Student: The target is a DUF2849 domain-containing protein from a Rhodospirillaceae bacterium.

Its sequence is: MKSPQVITANRLKDGDVVYLTPENKWSEKIDDAIVARSDEDIAAFMTIAKQAIKDLEIIDPYEFDVEHSGKELKPISMREIIRAAGPTIRRDLGKQARNE

The starting nanobody is: QVQLQESGGGLVAAGGSLRLSCAASGNTSGIFAMGWYRQAPGKERELVASILSSGTTYYADSVKGRFTISRDNAKNTVYLAMASLKPEDTAVYYCAAVRLKDVTSNLYSEEGYSYWGQGTQVTVSS

Modelled complex:
Amino acid sequence: MKSPQVITANRLKDGDVVYLTPENKWSEKIDDAIVARSDEDIAAFMTIAKQAIKDLEIIDPYEFDVEHSGKELKPISMREIIRAAGPTIRRDLGKQARNE
Amino acid sequence: QVQLQESGGGLVAAGGSLRLSCAASGNTSGIFAMGWYRQAPGKERELVASILSSGTTYYADSVKGRFTISRDNAKNTVYLAMASLKPEDTAVYYCAAVRLKDVTSNLYSEEGYSYWGQGTQVTVSS
Repeated sequence: MKSPQVITANRLKDGDVVYLTPENKWSEKIDDAIVARSDEDIAAFMTIAKQAIKDLEIIDPYEFDVEHSGKELKPISMREIIRAAGPTIRRDLGKQARNE
Repeated sequence: QVQLQESGGGLVAAGGSLRLSCAASGNTSGIFAMGWYRQAPGKERELVASILSSGTTYYADSVKGRFTISRDNAKNTVYLAMASLKPEDTAVYYCAAVRLKDVTSNLYSEEGYSYWGQGTQVTVSS
């Protein structure tokens, strides 16, 4: 029914774009993200995200649509493609630029 | 209100395979997540695999590629197919479940599950 979605946020300590993974961890790699396939999944994962806010781990969690490209997860929207490629603080020094 | 019954445990040689089943009965509507935990002697109970009502799965690193969790919605049953078994897989295996309305921030920890089976012993001999 629904397009697959993942939960993203910004890590509080460094501002990096992160994604919810299993075991309530947050990773900078979108391919580590746990995939929500229903509204019930989203509700459950947002409960985890709300606790992470209270624990001062992240801010501004939300879900967004992805699609599978083989084993990879790819955002559908341009905004999320850009976020996955780099940190929110310095757009021109994004994640893709860090492998100098 | 939900009863979980494990089956399929036993003794198996290293490298062998075993399939565990967990049947849910009682008021099974609204079950969101089901999973398998295990506890070896002297160790804490640990997550092995979980599956959401949507079909999304999660596996502990120690079992990835060897164990497969699956779910038969019509039978309210979850299965754990275990292959390439090792002596360190020896443990009591517990089935666990939680309803969507009871989900907390502890979803992937044992505290996040409301219903537990009695456990089934898996012993892997060398």

Tutor: Every structure and outcome here is a model's prediction, and none has been tested experimentally.

Student: If we make Tyr58Asn in the nanobody's CDR2, numbering sequentially along each chain, do we lose affinity?

Tutor: No, we are predicted to gain it. The starting design has no reliable placement on the target, whereas this variant settles with Asn58 against the target's loop residue Pro22. A smaller side chain may fit better there, though we have no earlier contacts to compare. We keep Asn58.

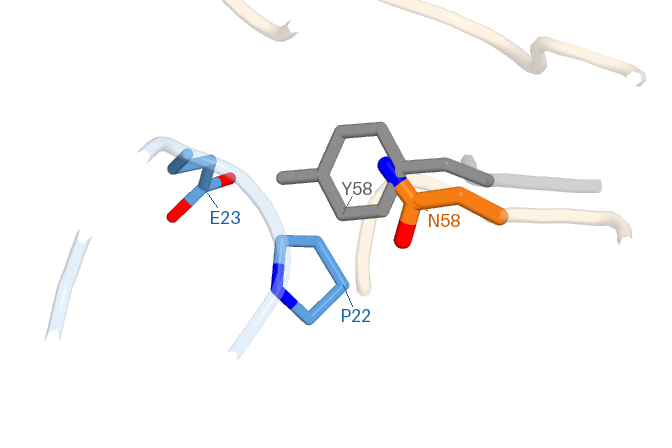
Tyr58Asn is shown with the old side chain in gray, the new one in orange and the target's Pro22 and Glu23 in blue. These views use one predicted model apiece and draw its polar contacts as dashes; the discussion ignores those that don't recur across predictions.

Student: What does Thr56Ser, also in CDR2, do to binding?

Tutor: It greatly weakens predicted binding. Thr56 rests against the target's Ile34 and hydrogen-bonds to its Arg37 and the backbone of its Val35. With serine, the whole placement becomes uncertain. Serine keeps the hydroxyl but lacks the methyl group, so that small piece of nonpolar surface probably matters. Thr56 stays.

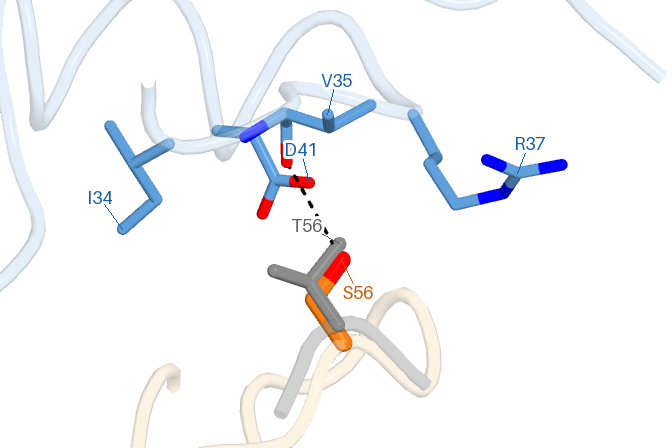
Thr56Ser is shown beside the target's Ile34, Val35, Arg37 and Asp41.

Student: Does Ser54Tyr, in the same loop, sacrifice binding strength?

Tutor: Yes, the predicted loss is large. Ser54 lies against the target's Arg37 and hydrogen-bonds to its Asp41, while the tyrosine variant finds no dependable fit. Tyrosine carries its hydroxyl at the far end of a bulky ring, which likely overshoots a partner that serine reaches comfortably. We keep serine.

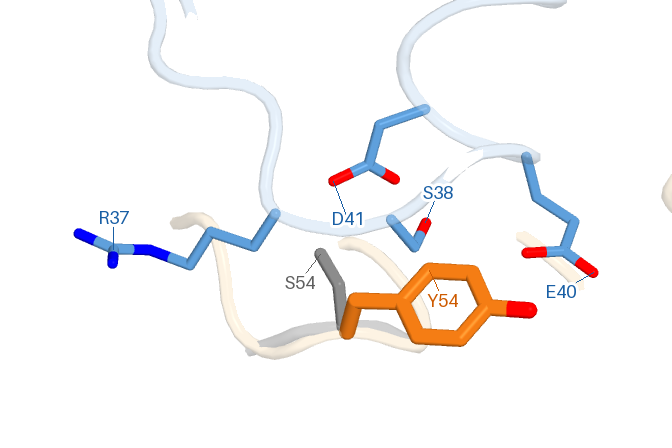
Ser54Tyr is laid onto the earlier design's pose, near the target's Arg37, Ser38, Glu40 and Asp41.

Student: If we make Tyr108Phe in CDR3, do we lose affinity?

Tutor: No, predicted affinity rises sharply. Tyr108 contacts the target's Pro22, Ile34 and Phe45. Phe108 keeps those partners and adds the target's Glu23, Asn24 and Ile48. Burying a hydroxyl without a hydrogen-bond partner is costly, so removing it may let the ring nestle into this largely nonpolar patch. The best design so far now carries Asn58 and Phe108.

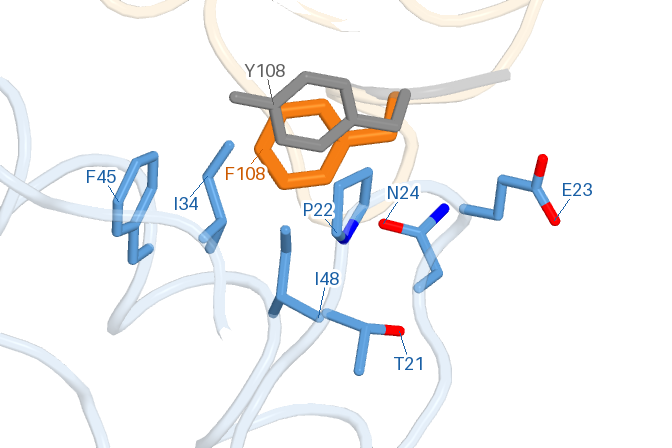
Tyr108Phe is shown among target residues including Pro22, Asn24, Ile34, Phe45 and Ile48.

Student: With Phe108 in place, what does Thr56Ser do to binding?

Tutor: It weakens predicted binding, though less drastically than before. In this design, Thr56 touches the target's Ile34 and hydrogen-bonds to its Val35 backbone. Serine keeps that bond and adds one to the target's Arg37, but loses Ile34. The added hydrogen bond apparently cannot repay the lost packing, so threonine remains.

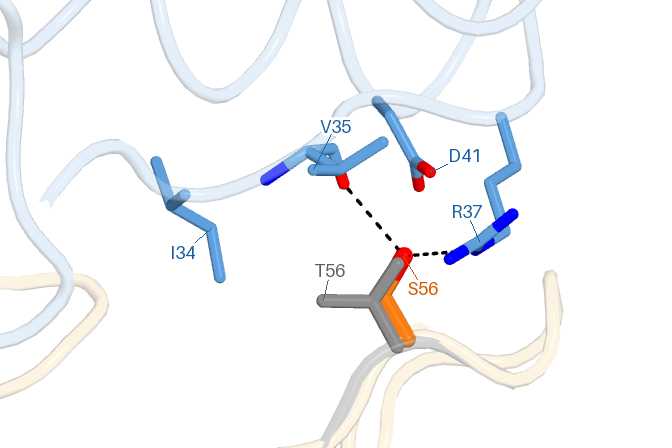
Thr56Ser appears with the target's Ile34, Val35, Arg37 and Asp41.

Student: Does Ser54Arg sacrifice binding strength?

Tutor: Yes, modelled strength drops. Serine's hydrogen bond to the target's Asp41 and its packing against Arg37 give way to glancing contacts with those residues and the target's Ser38. Arginine could in principle pair with aspartate, but no salt bridge appears. As with tyrosine, the side chain is probably too long, and the target's Arg37 may also repel it. Ser54 stays.

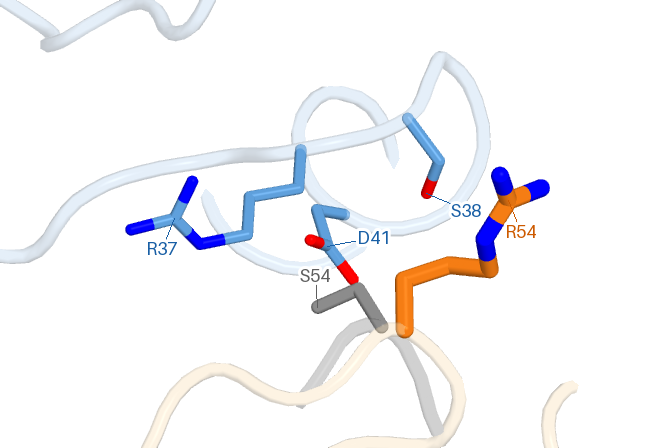
Ser54Arg is shown next to the target's Arg37, Ser38 and Asp41.

Student: If we make Thr56Ala, do we lose affinity?

Tutor: Yes, predicted affinity falls steeply. Alanine makes no lasting contact with the target, giving up both the packing against its Ile34 and the hydrogen bond to its Val35 backbone. Together with the serine steps, this suggests that threonine's methyl and hydroxyl both contribute. We keep Thr56.

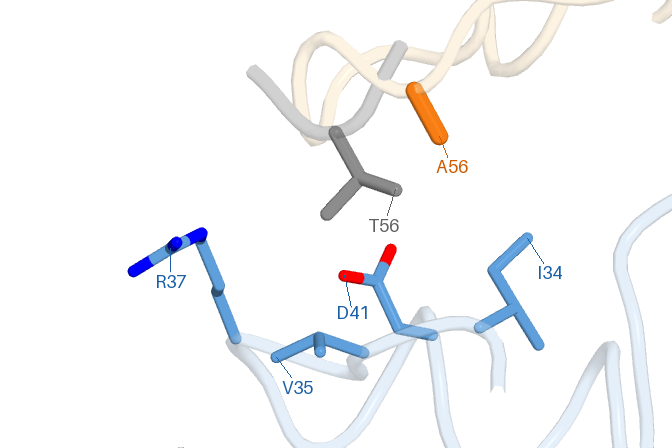
Thr56Ala is shown facing the target's Ile34, Val35, Arg37 and Asp41.

Student: What does Thr104Gln in CDR3 do to binding?

Tutor: Nothing notable; predicted binding holds steady. Both residues hydrogen-bond to the target's Thr47 through their own backbone, which probably explains why the side chain can change with so little effect. With no clear gain, the best design so far retains Thr104.

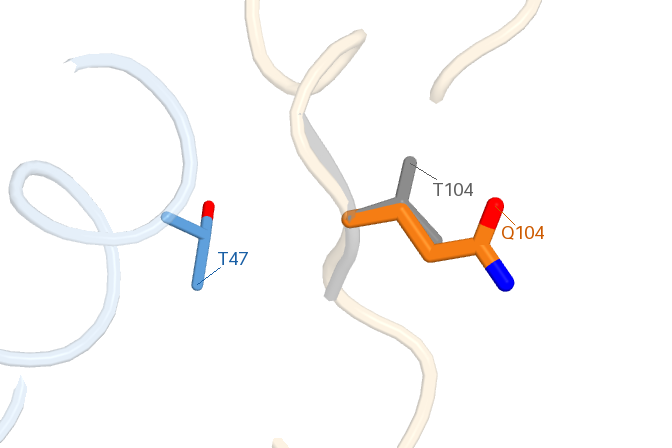
Thr104Gln is shown beside the target's Thr47.

Student: Does Leu52Asn in CDR2 sacrifice binding strength?

Tutor: Yes, a great deal of predicted strength is lost. Leu52 sits against Phe45 on the target's helix, while asparagine instead hydrogen-bonds to the target's Asp41. The nanobody's Thr56 also loses its hold on the target's Ile34 and Val35, and its Asn58 leaves the target's Pro22. Trading a nonpolar contact for a polar one seems to unsettle much of CDR2, so leucine stays.

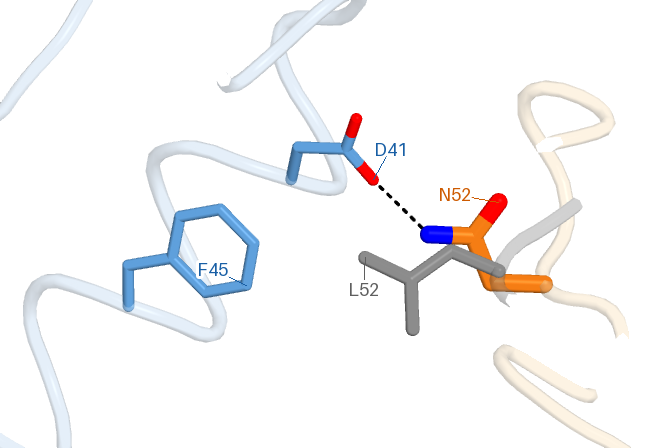
Leu52Asn is shown with the target's Asp41 and Phe45.

Student: If we make Leu52Tyr, do we lose affinity?

Tutor: Yes, computed affinity falls a long way. Where leucine meets the target's Phe45, tyrosine leaves the nanobody without a convincing placement. Aromatic rings can pack well together, but this one may be too large, or its hydroxyl unwelcome. Both swaps point to a need for a medium-sized nonpolar side chain, and we keep Leu52.

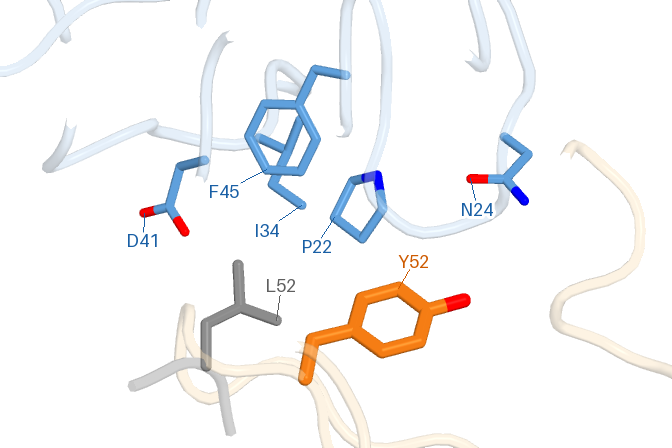
Leu52Tyr is shown near the target's Pro22, Asn24, Ile34, Asp41 and Phe45.

Student: What does Phe108Pro do to binding?

Tutor: It severely weakens predicted binding. Phe108 spans the target's surface from Pro22, Glu23 and Asn24 across to Ile34, Phe45 and Ile48. With proline, no clear binding arrangement emerges. Its small ring probably cannot cover that patch, and its constrained backbone may distort CDR3. Phe108 remains.

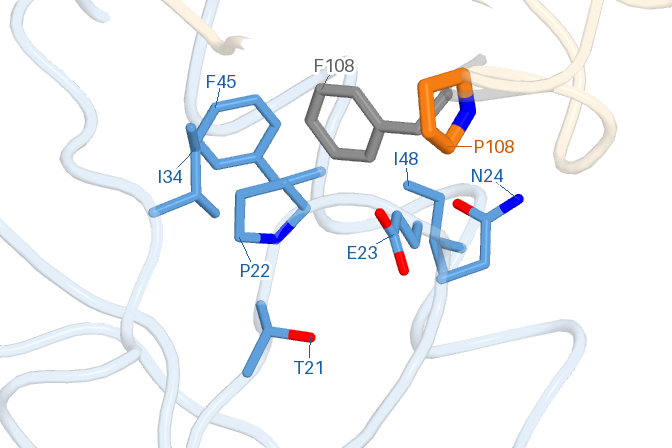
Phe108Pro is laid onto the earlier design's pose, among target residues including Pro22, Ile34, Phe45 and Ile48.

Student: Does Ser53Arg in CDR2 sacrifice binding strength?

Tutor: No, predicted strength improves. Ser53 has no consistent partner on the target, whereas arginine forms a salt bridge with the target's Glu40. Its length and positive charge seem to suit an acidic group beyond serine's reach. Unlike the same swap at position 54, this one gives up no existing contact of its own. Arg53 joins Asn58 and Phe108 in the best design so far.

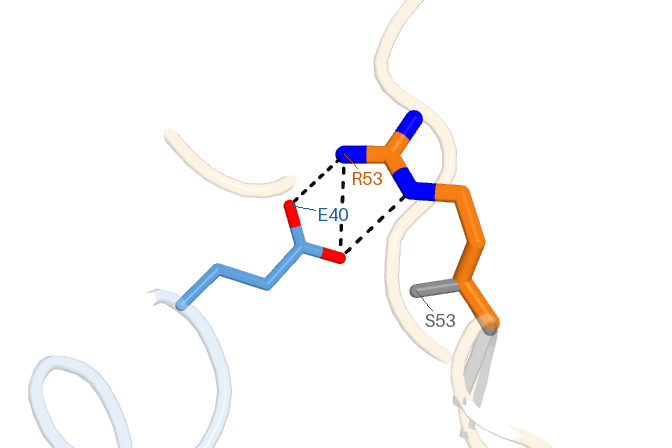
Ser53Arg is shown beside the target's Glu40.

Student: If we make Phe32Arg in CDR1, do we lose affinity?

Tutor: Yes, predicted affinity plunges. Phe32 lies across Glu40, Asp41 and Ala44 on the target's helix, and the arginine variant cannot be placed with any certainty. Acidic neighbours might seem to invite a positive charge, but their carbon atoms also offer a packing surface, which the flat ring probably covers better. We keep phenylalanine.

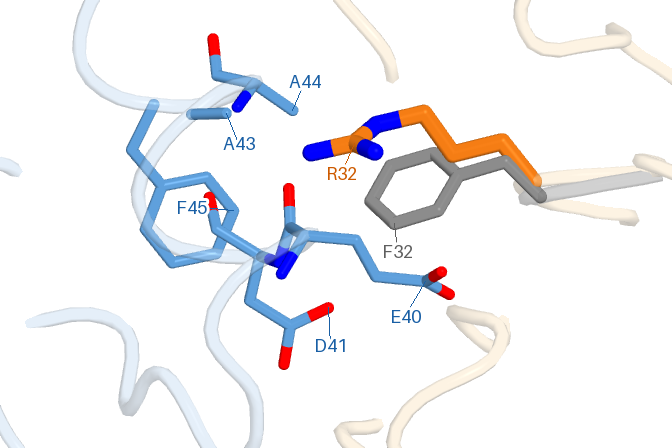
Phe32Arg is laid onto the earlier design's pose, near target residues including Glu40, Asp41 and Ala44.

Student: What does Phe108Asp do to binding?

Tutor: It is predicted to weaken binding greatly. Phe108 now contacts the target's Pro22, Asn24, Ile34, Phe45 and Ile48, while the aspartate variant has no well-defined fit. A short, charged side chain would likely leave this mostly nonpolar patch unfilled and pay heavily for shedding its water. The swap is dropped.

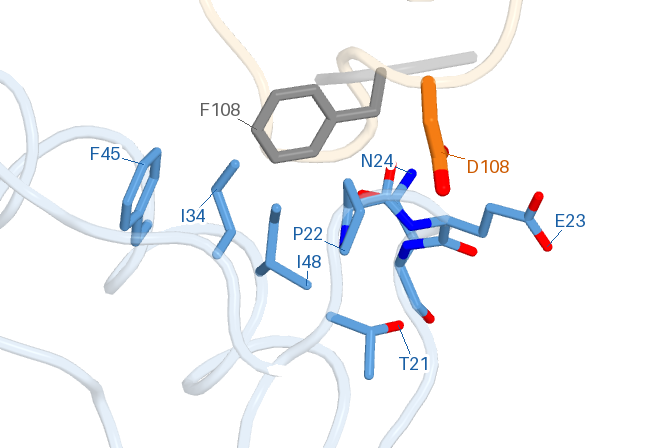
Phe108Asp is laid onto the earlier design's pose, among target residues including Pro22, Asn24, Ile34, Phe45 and Ile48.

Student: Does Ser105Gly in CDR3 sacrifice binding strength?

Tutor: Yes, expected strength declines. Ser105 rests against the target's Gln51, whereas glycine only grazes it and the target's Asn24, Thr47 and Ile48. The backbone of the nanobody's Phe108 gains a hydrogen bond to Asn24, but that of its Thr104 loses the one to Thr47. Glycine's flexibility may let the loop shift unhelpfully. Ser105 stays.

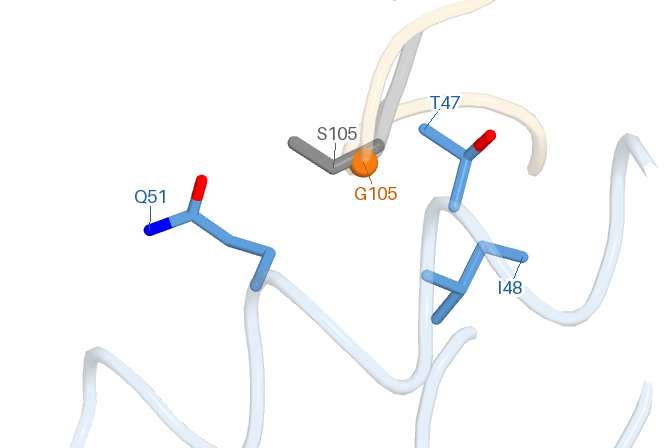
Ser105Gly is shown with the target's Thr47, Ile48 and Gln51.

Student: If we make Phe108Tyr, restoring the original residue now that Arg53 is present, do we lose affinity?

Tutor: Yes, predicted affinity falls. Tyrosine still touches the target's Pro22, Ile34 and Phe45, but loses its Asn24 and Ile48 contacts, and the nanobody's Ser109 no longer hydrogen-bonds to Asn24. This supports the idea that the hydroxyl keeps the ring from seating fully. We stay with Phe108.

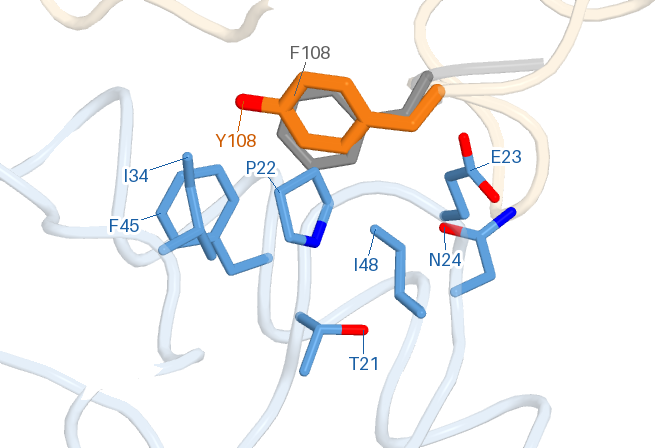
Phe108Tyr is shown among target residues including Pro22, Asn24, Ile34, Phe45 and Ile48.

Student: What does Leu107Pro, next door in CDR3, do to binding?

Tutor: It weakens modelled binding sharply. Leu107 covers the target's Ala44, Phe45 and Ile48, while proline merely brushes the latter two. The nanobody's Asn106 gains hydrogen bonds to the target's backbone at Thr21 and Pro22, but the nanobody's Thr56, Val103 and Thr104 lose their respective contacts with the target's Ile34, Ala44 and Thr47. Proline probably reshapes the loop as well as removing nonpolar bulk. Leu107 remains.

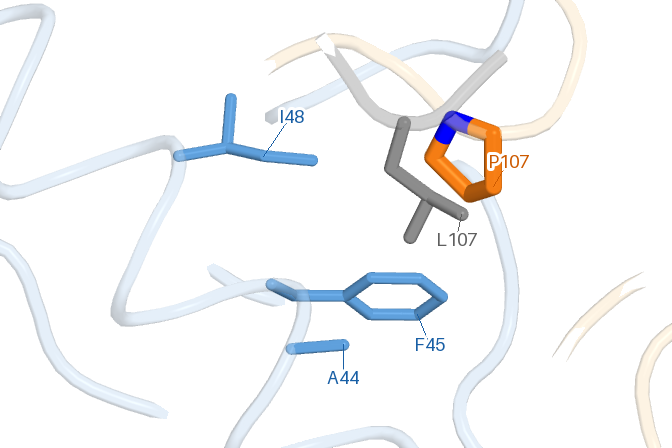
Leu107Pro is shown next to the target's Ala44, Phe45 and Ile48.

Student: Does Val103Met, in that same loop, sacrifice binding strength?

Tutor: Yes, the predicted sacrifice is large. Valine touches the target's Ala44. Methionine keeps that contact and also reaches the target's Thr47, but the backbone hydrogen bond from the nanobody's Thr104 to Thr47 disappears. The longer side chain may nudge the loop aside, although the contacts alone do not explain so large a loss. We keep Val103.

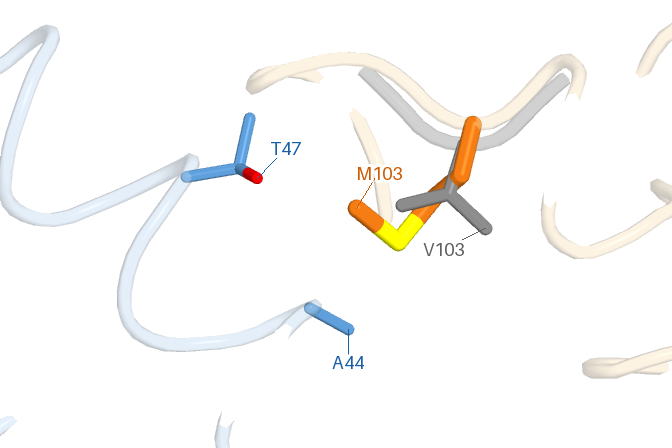
Val103Met is shown beside the target's Ala44 and Thr47.

Student: Which design is best overall?

Tutor: It is the one carrying Tyr58Asn, Tyr108Phe and Ser53Arg. It is predicted to bind far better than the starting nanobody, though confidence in its modelled interface is only moderate.

Its sequence is: QVQLQESGGGLVAAGGSLRLSCAASGNTSGIFAMGWYRQAPGKERELVASILRSGTTNYADSVKGRFTISRDNAKNTVYLAMASLKPEDTAVYYCAAVRLKDVTSNLFSEEGYSYWGQGTQVTVSS

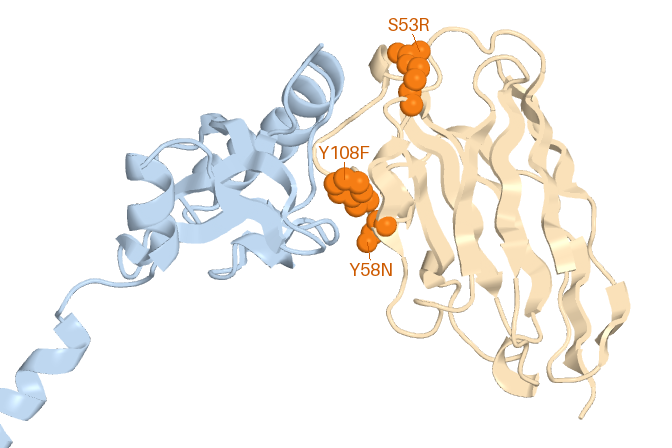
The whole final complex is shown with the target in pale blue, the nanobody in pale orange and the changed side chains Arg53, Asn58 and Phe108 as orange spheres.

Student: So what does this target want from a binder?

Tutor: The predictions favor closely fitting nonpolar side chains over the target's Ile34, Ala44, Phe45 and Ile48. On the nanobody, that means a phenylalanine at 108, where even an added hydroxyl costs something, leucines at 52 and 107, a compact valine at 103 and another phenylalanine at 32.

Around that core, they favor polar side chains whose length matches their partners. In CDR2, a long Arg53 reaches the target's Glu40, a small Ser54 bonds to its Asp41, Thr56 engages both its Ile34 and its Val35 backbone, and Asn58 sits against its Pro22. In CDR3, Ser105 meets the target's Gln51, while position 104 bonds through its backbone to the target's Thr47 and accepts either threonine or glutamine.

The predictions argue against charged or polar replacements in the nonpolar core, extra bulk at nanobody positions 52, 54 and 103, proline at 107 or 108, and glycine at 105. A new hydrogen bond repeatedly fails to make up for lost packing, so they favor swaps that add contacts while leaving the existing ones intact.